The site on this target, a fungal integral membrane protein, is mostly helical and largely hydrophobic, with a few polar and charged side chains scattered through it. The chemical problem is to cover the greasy surface closely without leaving those polar groups stranded. The starting binder is a 63-residue miniprotein that contacts the site with two helices.

Target sequence: MSQAHPFFHNTSLALSVFPLLFGVNAMFRPTAHLQALGFPLHDEPTAKKLNLALMRIWSVRNLSVGFLLALIWNTGDERLMAKGLGAGVAMSLTDGFVSRLLTGGGETQHWIFPPVVAVVMAGLYGWFD

Starting binder: DEVVKILKVQIKILKELIDIAEEVREKSAGSSIGIRELIEFILEAFESNKEFKEELLEKELAQ

The predicted pose of the binder on its target:
């Protein structure tokens, strides 16, 4: 039987790049990121500042997930990696649902990767051994 | 309603992420000071996000 786990473990590291990119984009371009998620831009200065602060909190969470996945990869623990991927994608999916419910759109970035992550998680659990 | 259910799920997911980060902290105890500081930052970020979502949940339930 071939061992496929190192392939899926390394693919998990590659997937960690996307939360990092999304977090950096939200940190440095919060208005553009809010528009991409479908959030309305408020003209009222206090509400606009609050929305931008909330987007920065979201971006820090995404950066943290990306760095966490990279750190898990460094430990070599495949079970922990699968758990981290699952928690991260579940969070992204629920963020997409919240964005859709509140704004009616802007969730594409949260929904593109779940099938890919599911396959990688199955591989980490040994489904393809 | 649906927003409340999603917030509850997100809070549970953040608890799982914190547990995972704590395991990484334990496995990285012999690592460089920069890695250990990054892990602590990650834990703080997850906990702050969880507390924020718990506040949102309370406001939604109070409507």
């Amino acid at each position: 039987m071939s061992q496929a786990h190192p392939f899926f473990h390394n693919t998990s590291l590659a997937l960690s790049v996307f939360p990092l990119l999304f977090g950096v984009n939200a940190m440095f371009r919060p208005t553009a990121h809010l528009q991409a998620l479908g959030f309305p831009l408020h003209d009222e200065p206090t509400a606009k500042k609050l929305n931008l602060a909330l987007m920065r909190i979201w971006s820090v969470r995404n950066l943290s997930v990306g760095f966490l996945l990279a750190l898990i990869w460094n430990t070599g623990d495949e079970r922990l990696m699968a758990k981290g991927l699952g928690a991260g994608v579940a969070m992204s999916l629920t963020d997409g649902f919240v964005s859709r419910l509140l704004t009616g759109g802007g969730e594409t970035q949260h929904w593109i990767f779940p099938p890919v992550v599911a396959v990688v998680m199955a591989g980490l659990y040994g489904w393809f051994d | 309603d649906e927003v409340v259910k999603i917030l509850k799920v997100q809070i549970k997911i953040l608890k799982e992420l914190i547990d995972i980060a704590e395991e990484v902290r334990e496995k990285s105890a012999g690592s460089s000071i920069g890695i250990r500081e990054l892990i602590e930052f990650i834990l703080e970020a997850f906990e702050s996000n969880k507390e924020f979502k718990e506040e949102l949940l309370e406001k939604e339930l109070a409507q």

All structures here, and all verdicts on whether binding rises, falls or holds, come from computation rather than measurement. Each design is compared with the parent, the best design up to that point. Substitutions are always in the binder.

## Design 1: K27Y+I39M

Binder Lys27 packs against target Thr75 and forms a salt bridge with Asp77, while binder Ile39 rests on target Leu71. What do tyrosine and methionine do in their places?

Prediction: The modelled interaction gets much weaker, and no reliable pose emerges. Tyrosine cannot keep the salt bridge, but either substitution could be responsible.

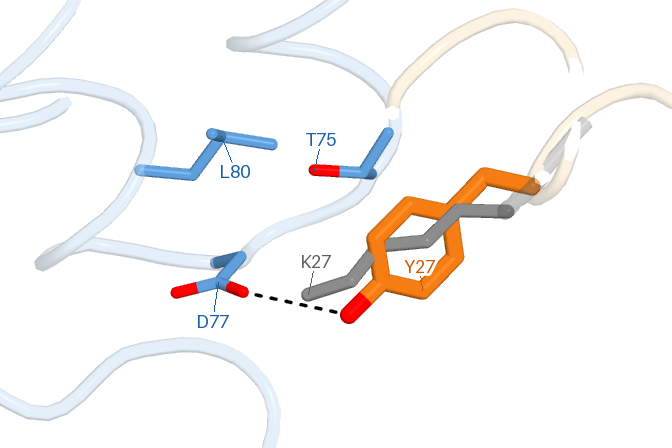
K27Y near target Thr75, Asp77 and Leu80, with the old side chain gray, the new one orange and target residues blue. Each close-up shows one of several predicted models, with close polar atoms joined by dashes; the description keeps to bonds found in a majority of the models.

## Design 2: V24W

Val24, on the binder's first helix, meets target Leu68 and Ile72. How does a much larger hydrophobic side chain fare?

Prediction: Tryptophan is predicted to weaken binding sharply, leaving the binder's placement uncertain. The indole ring probably needs more room than this patch offers.

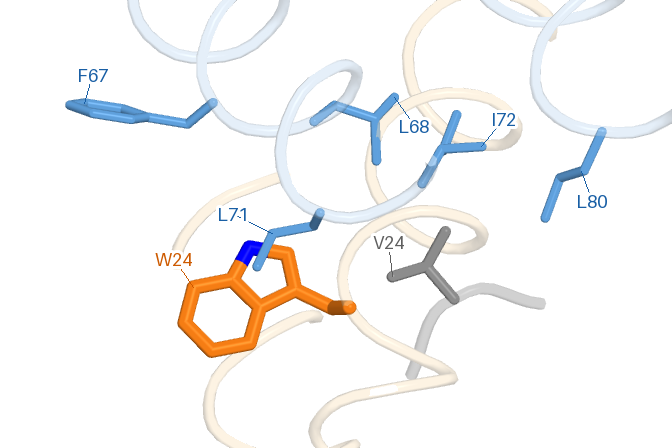
V24W laid onto the parent's pose, among target Phe67, Leu68, Leu71, Ile72 and Leu80.

## Design 3: K27Q+F52H

Binder Lys27 pairs with target Asp77, and Phe52, on the second helix, contacts target Leu54. What if they become glutamine and histidine?

Prediction: Modelled binding is far weaker, with no dependable pose. A charge disappears and a hydrophobic ring turns polar, and the two effects cannot be separated.

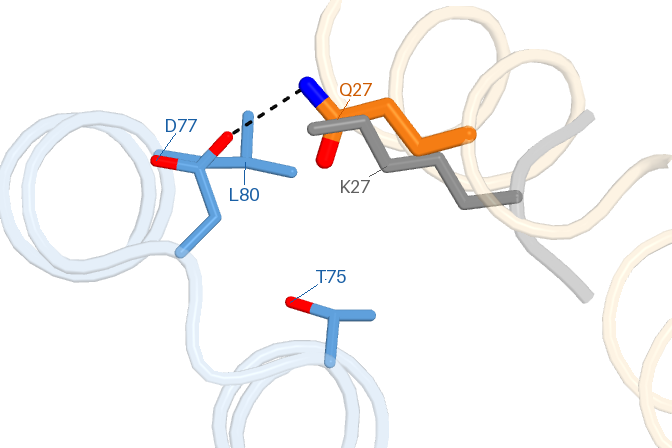
K27Q beside target Thr75, Asp77 and Leu80.

## Design 4: A21S

Binder Ala21 only grazes target Leu68. Does adding a hydroxyl matter?

Prediction: The modelled interaction weakens greatly, and the complex has no clear arrangement. So faint a contact hardly explains this, though serine may be unwelcome near leucine or may destabilize the helix.

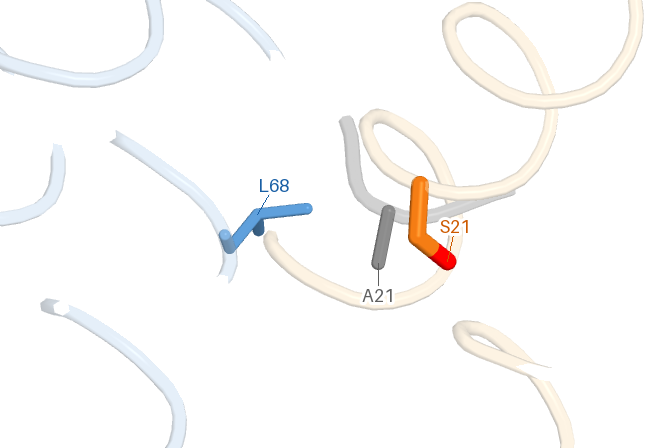
A21S next to target Leu68.

## Design 5: I6T+F46W

Binder Ile6 lies against target Phe97 and Val98, and binder Phe46 covers target Ser64, Val65 and Leu68. What follows from making the first more polar and the second larger?

Prediction: The pair is predicted to weaken binding severely, and no trustworthy pose remains. Crowding by tryptophan is plausible, although threonine also gives up hydrophobic surface.

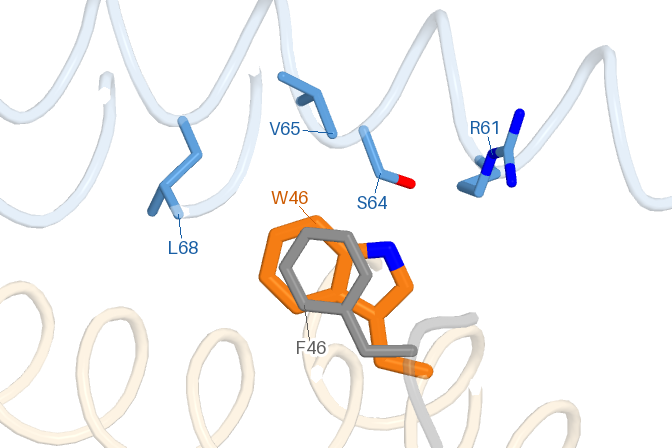
F46W with target Arg61, Ser64, Val65 and Leu68.

## Design 6: I6T+F52L

Threonine again replaces the isoleucine that meets target Phe97 and Val98. What happens when binder Phe52, the partner of target Leu54, also becomes leucine?

Prediction: Modelled binding is about unchanged, and the parent stays. Thr6 just brushes target Thr94, Val98 and Leu101, while Leu52 settles against target Ile57. Since I6T is tolerated here, F46W becomes the likelier cause of the loss in Design 5.

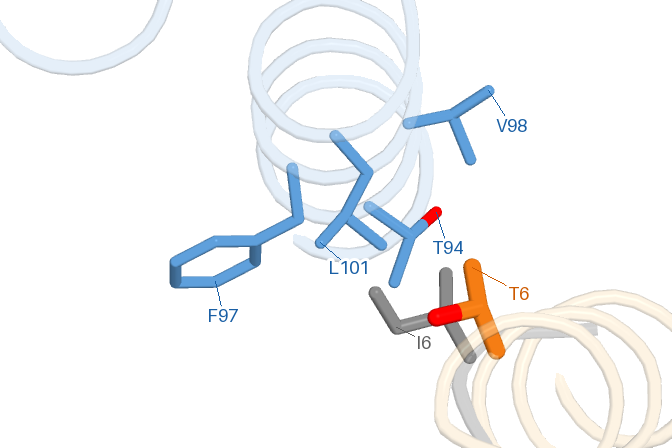
I6T near target Thr94, Phe97, Val98 and Leu101.

## Design 7: L17S

Leu17, midway along the binder's first helix, packs against target Ala87. How does a small polar residue do there?

Prediction: Serine is predicted to weaken binding, and the pose becomes uncertain. It probably leaves a gap and puts a hydroxyl in nonpolar surroundings.

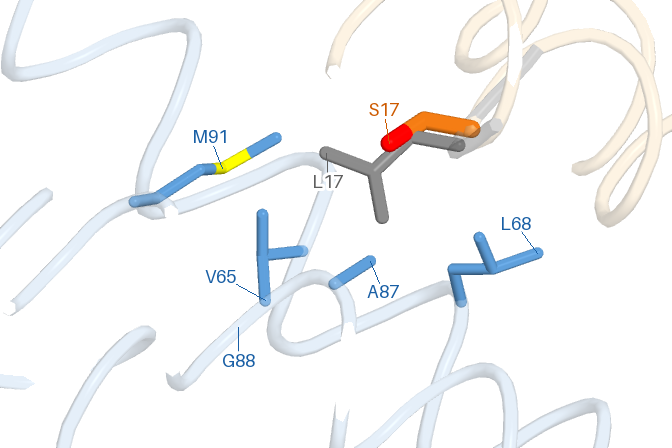
L17S among target Val65, Leu68, Ala87, Gly88 and Met91.

## Design 8: I39M+F41Y

On the binder's second helix, Ile39 contacts target Leu71, and Phe41 skims target Val60 and Ser64. What comes of a more flexible chain and an added hydroxyl?

Prediction: The modelled interaction gets far weaker, without a credible pose. I39M also appears in Design 1, but never alone, and the contacts do not reveal which substitution is costly.

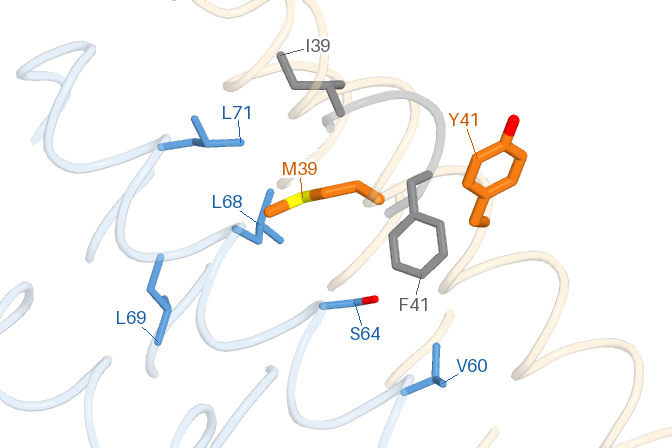
I39M+F41Y laid onto the parent's pose, with target Val60, Ser64, Leu68, Leu69 and Leu71.

## Design 9: V9A+A45V

Binder Val9 hardly reaches target Thr94, and binder Ala45 is similarly loose against target Val60 and Ser64. What if the two exchange side chains?

Prediction: The modelled interaction gets stronger, and this design becomes the parent. Val45 now packs against target Val60 and Ser64, while Ala9 remains marginal. Binder Ile6 loses its packing on target Val98, and Ile39 loosens from Leu71. Valine may fill spare space, although alanine's preference for helices could also contribute.

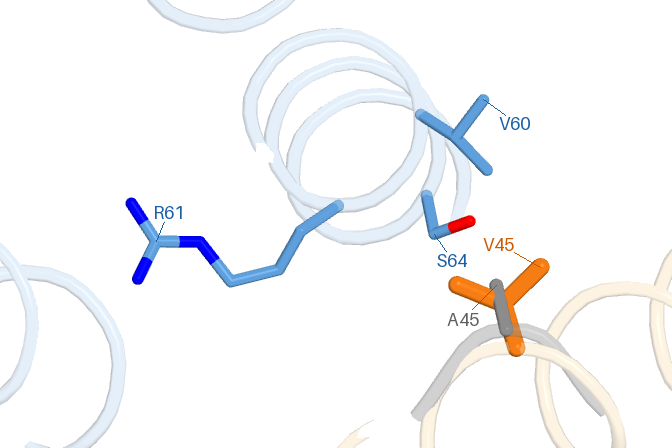
A45V facing target Val60, Arg61 and Ser64.

## Design 10: E2V+E23W

In this parent, binder Glu2 touches target Leu101, and binder Glu23 packs on target Leu80 while forming salt bridges with Arg79 and Lys83. How do two hydrophobic replacements perform?

Prediction: They are predicted to weaken binding drastically, and no convincing pose is found. Tryptophan's bulk may be awkward here, but E2V prevents a firm attribution.

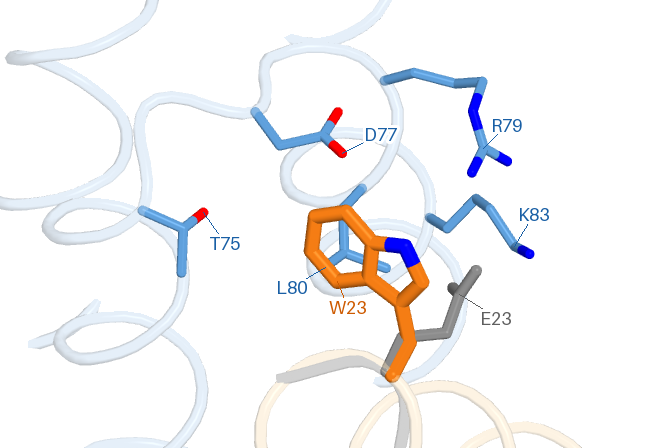
E23W laid onto the parent's pose, near target Thr75, Asp77, Arg79, Leu80 and Lys83.

## Design 11: E23R+I39F

Binder Glu23 pairs with target Arg79 and Lys83, while binder Ile39 now scarcely meets target Leu71. What is the effect of reversing the charge and introducing a ring?

Prediction: The modelled interaction holds roughly steady, so the parent is retained. Arg23 keeps the contact with target Leu80 but sits near the like charge of Lys83. Binder Phe39 and Val24 pack on target Leu71, and Ala21 on Leu68. Extra packing may offset the lost salt bridges, or they may matter little.

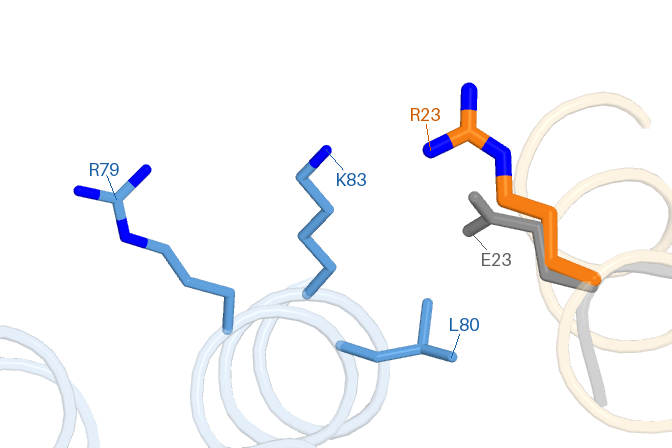
E23R beside target Arg79, Leu80 and Lys83.

## Design 12: L17I+I42Q

Binder Leu17 sits on target Ala87, and binder Ile42 nestles against target Ser64, Phe67 and Leu68. What do an isomer and an amide bring?

Prediction: Modelled binding weakens steeply, with no well-defined pose. Burying glutamine against phenylalanine and leucine seems the likelier penalty, though isoleucine's different branching may count too.

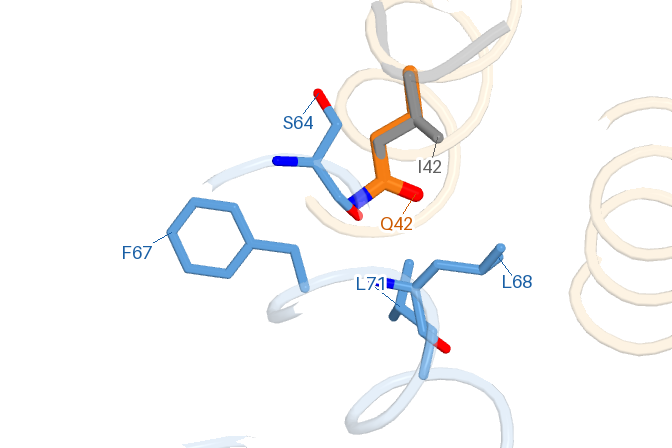
I42Q among target Ser64, Phe67, Leu68 and Leu71.

## Design 13: L14Y

Leu14, on the binder's first helix, contacts target Met91. What changes with tyrosine?

Prediction: This single substitution is predicted to strengthen binding and is carried forward. Tyr14 keeps target Met91 and also reaches Arg61, probably because its long, flat side chain suits both methionine and arginine. The gain comes even though binder Gln10 loses its packing on target Met91 and its hydrogen bond to Asp95.

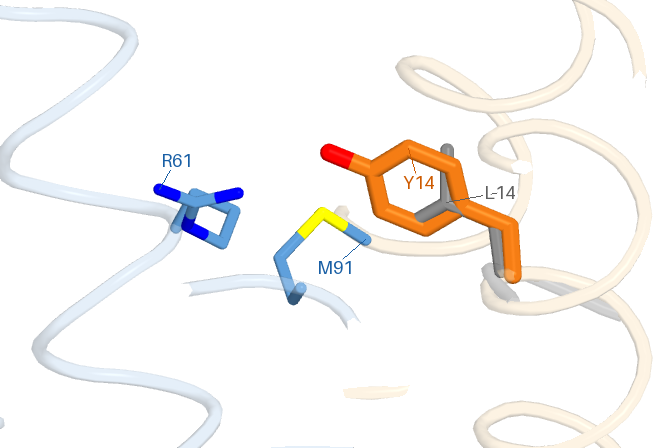
L14Y with target Arg61 and Met91.

## Design 14: E2P+Q10Y

Binder Glu2 now only brushes target Leu101, while binder Gln10 packs against target Thr94 and hydrogen-bonds to it. How do proline and tyrosine compare?

Prediction: The modelled interaction gets stronger, making this the new parent. Tyr10 lies against target Thr94 and Val98 and hydrogen-bonds to Asp95, and binder Ile6 regains target Val98. Pro2 makes no lasting target contact. Tyrosine's combination of ring and hydroxyl is the likely benefit, though proline might help the helix begin.

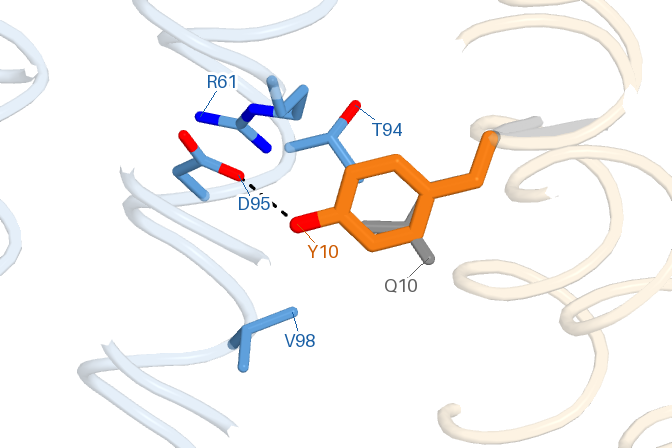
Q10Y near target Arg61, Thr94, Asp95 and Val98.

## Design 15: A9Q+K27N

Binder Ala9 lightly touches target Thr94, and binder Lys27 still engages target Thr75 and Asp77. What happens with an amide at each position?

Prediction: Little changes in modelled binding, and neither substitution is kept. Gln9 packs on target Thr94, while Asn27 just grazes Thr75 and makes no salt bridge. That bridge appears dispensable here, unless Gln9 compensates.

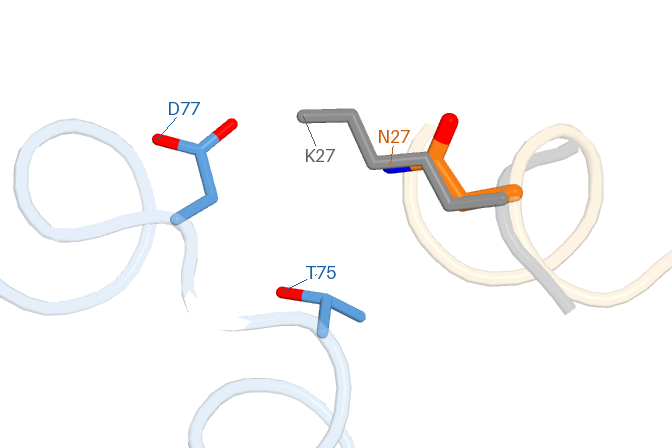
K27N beside target Thr75 and Asp77.

## Design 16: E23Y

Binder Glu23 now pairs with target Arg79 and packs on Leu80, but also lies near the negative Asp77. How does an uncharged ring fare?

Prediction: Tyrosine is predicted to leave binding much the same, and the parent stands. Tyr23 retains target Leu80, and binder Ile39 regains target Leu71. Losing an attraction and a repulsion together may roughly cancel.

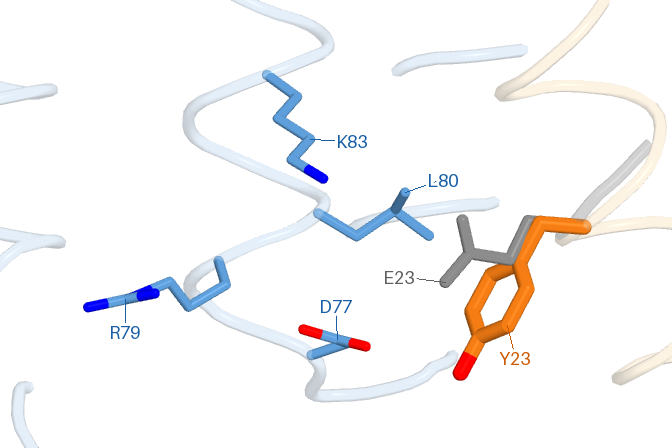
E23Y among target Asp77, Arg79, Leu80 and Lys83.

## Design 17: Y10L+K27R

Binder Tyr10 contacts target Thr94, Asp95 and Val98, and binder Lys27 contacts target Thr75 and Asp77. What do leucine and arginine make of these sites?

Prediction: The modelled interaction gets weaker. Arg27 preserves the salt bridge, but Leu10 packs only on target Thr94, pointing to tyrosine's lost reach and hydrogen bond. Binder Ile6 also loses target Phe97, and binder Glu23 its bridge to target Arg79.

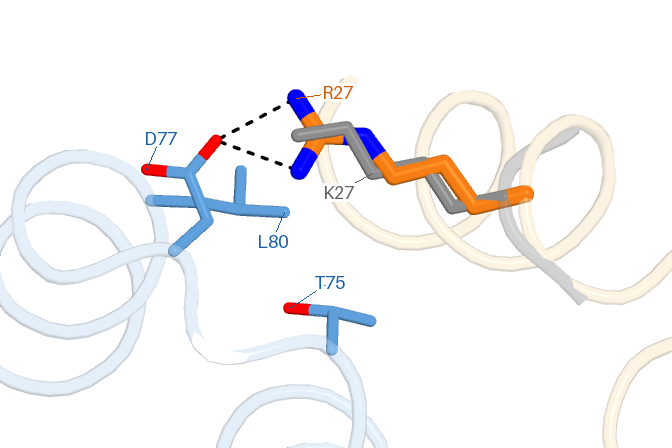
K27R with target Thr75, Asp77 and Leu80.

## Design 18: Y10N+K27L

Binder Tyr10 hydrogen-bonds to target Asp95, and binder Lys27 pairs with target Asp77. What if they become a short amide and a nonpolar chain?

Prediction: Together they are predicted to weaken binding. Asn10 hardly meets target Thr94, Leu27 keeps only Thr75, and binder Tyr14 loses target Met91. Both designs that replace Tyr10 fall behind, which suggests it matters, although both also alter position 27.

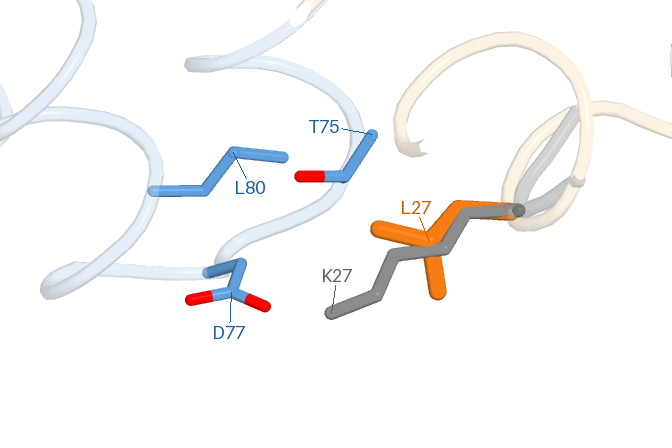
K27L near target Thr75, Asp77 and Leu80.

## Design 19: I39A

Binder Ile39 makes only slight contact with target Leu71 in the parent. What does trimming it to alanine do?

Prediction: Modelled binding stays about level, and the parent is kept. Ala39 still skims target Leu71, which binder Val24 now packs against. The isoleucine apparently adds little.

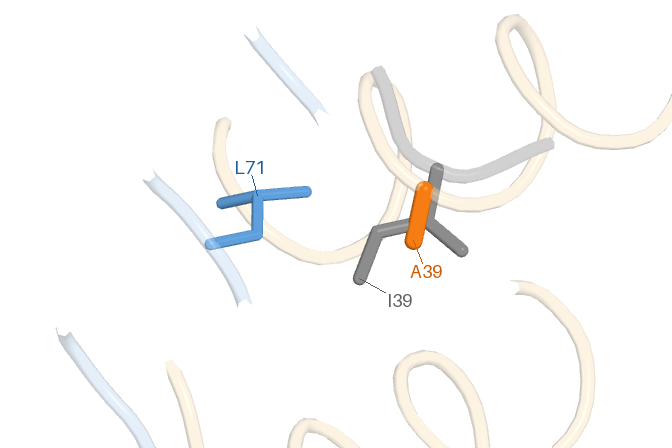
I39A next to target Leu71.

## What the predictions favor

The best overall is Design 14, which carries E2P+V9A+Q10Y+L14Y+A45V. Its interface is modelled with confidence, and it is predicted to bind much more strongly than the starting binder.

Final binder: DPVVKILKAYIKIYKELIDIAEEVREKSAGSSIGIRELIEFILEVFESNKEFKEELLEKELAQ

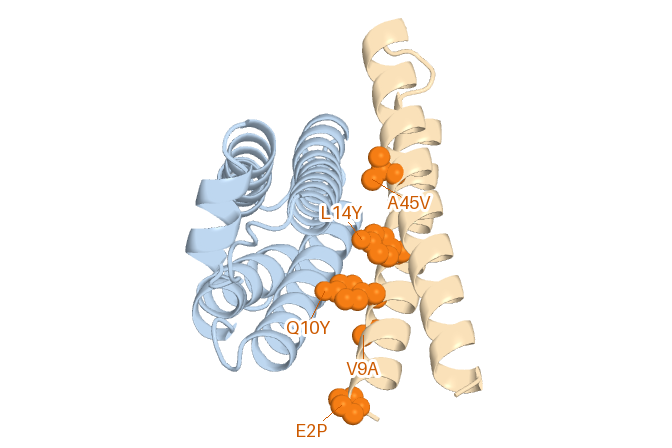
The whole final complex, with the target pale blue, the binder pale orange and side chains that differ from the start as orange spheres.

The predictions favor a closely fitted hydrophobic center. On the binder's first helix, Ile13 covers target Ala90 and Met91, Leu17 meets Ala87, and Ile20 and Val24 lie against Leu68. On the second, binder Leu38, Ile42 and Phe46 cover the target stretch from Ser64 to Leu71, with Val45 against target Val60 and Ser64. Some of these positions are never varied, so their roles rest on modelled contacts alone.

Tyrosine is favored where greasy and charged target groups adjoin. The clearest case is binder position 14, facing target Met91 and Arg61, followed by position 10, facing Val98 and Asp95. Binder positions 6, 9, 23, 27, 39 and 52 each accept some replacement, and the salt bridges at 23 and 27 do not appear indispensable.

The predictions argue against serine at binder positions 17 and 21 and tryptophan at 24. Less certainly, because they appear only in pairs, they disfavor tryptophan at 23 or 46, methionine at 39 and glutamine at 42. This target appears to want snug nonpolar side chains in the middle of the site, with tyrosines reaching toward Arg61 and Asp95.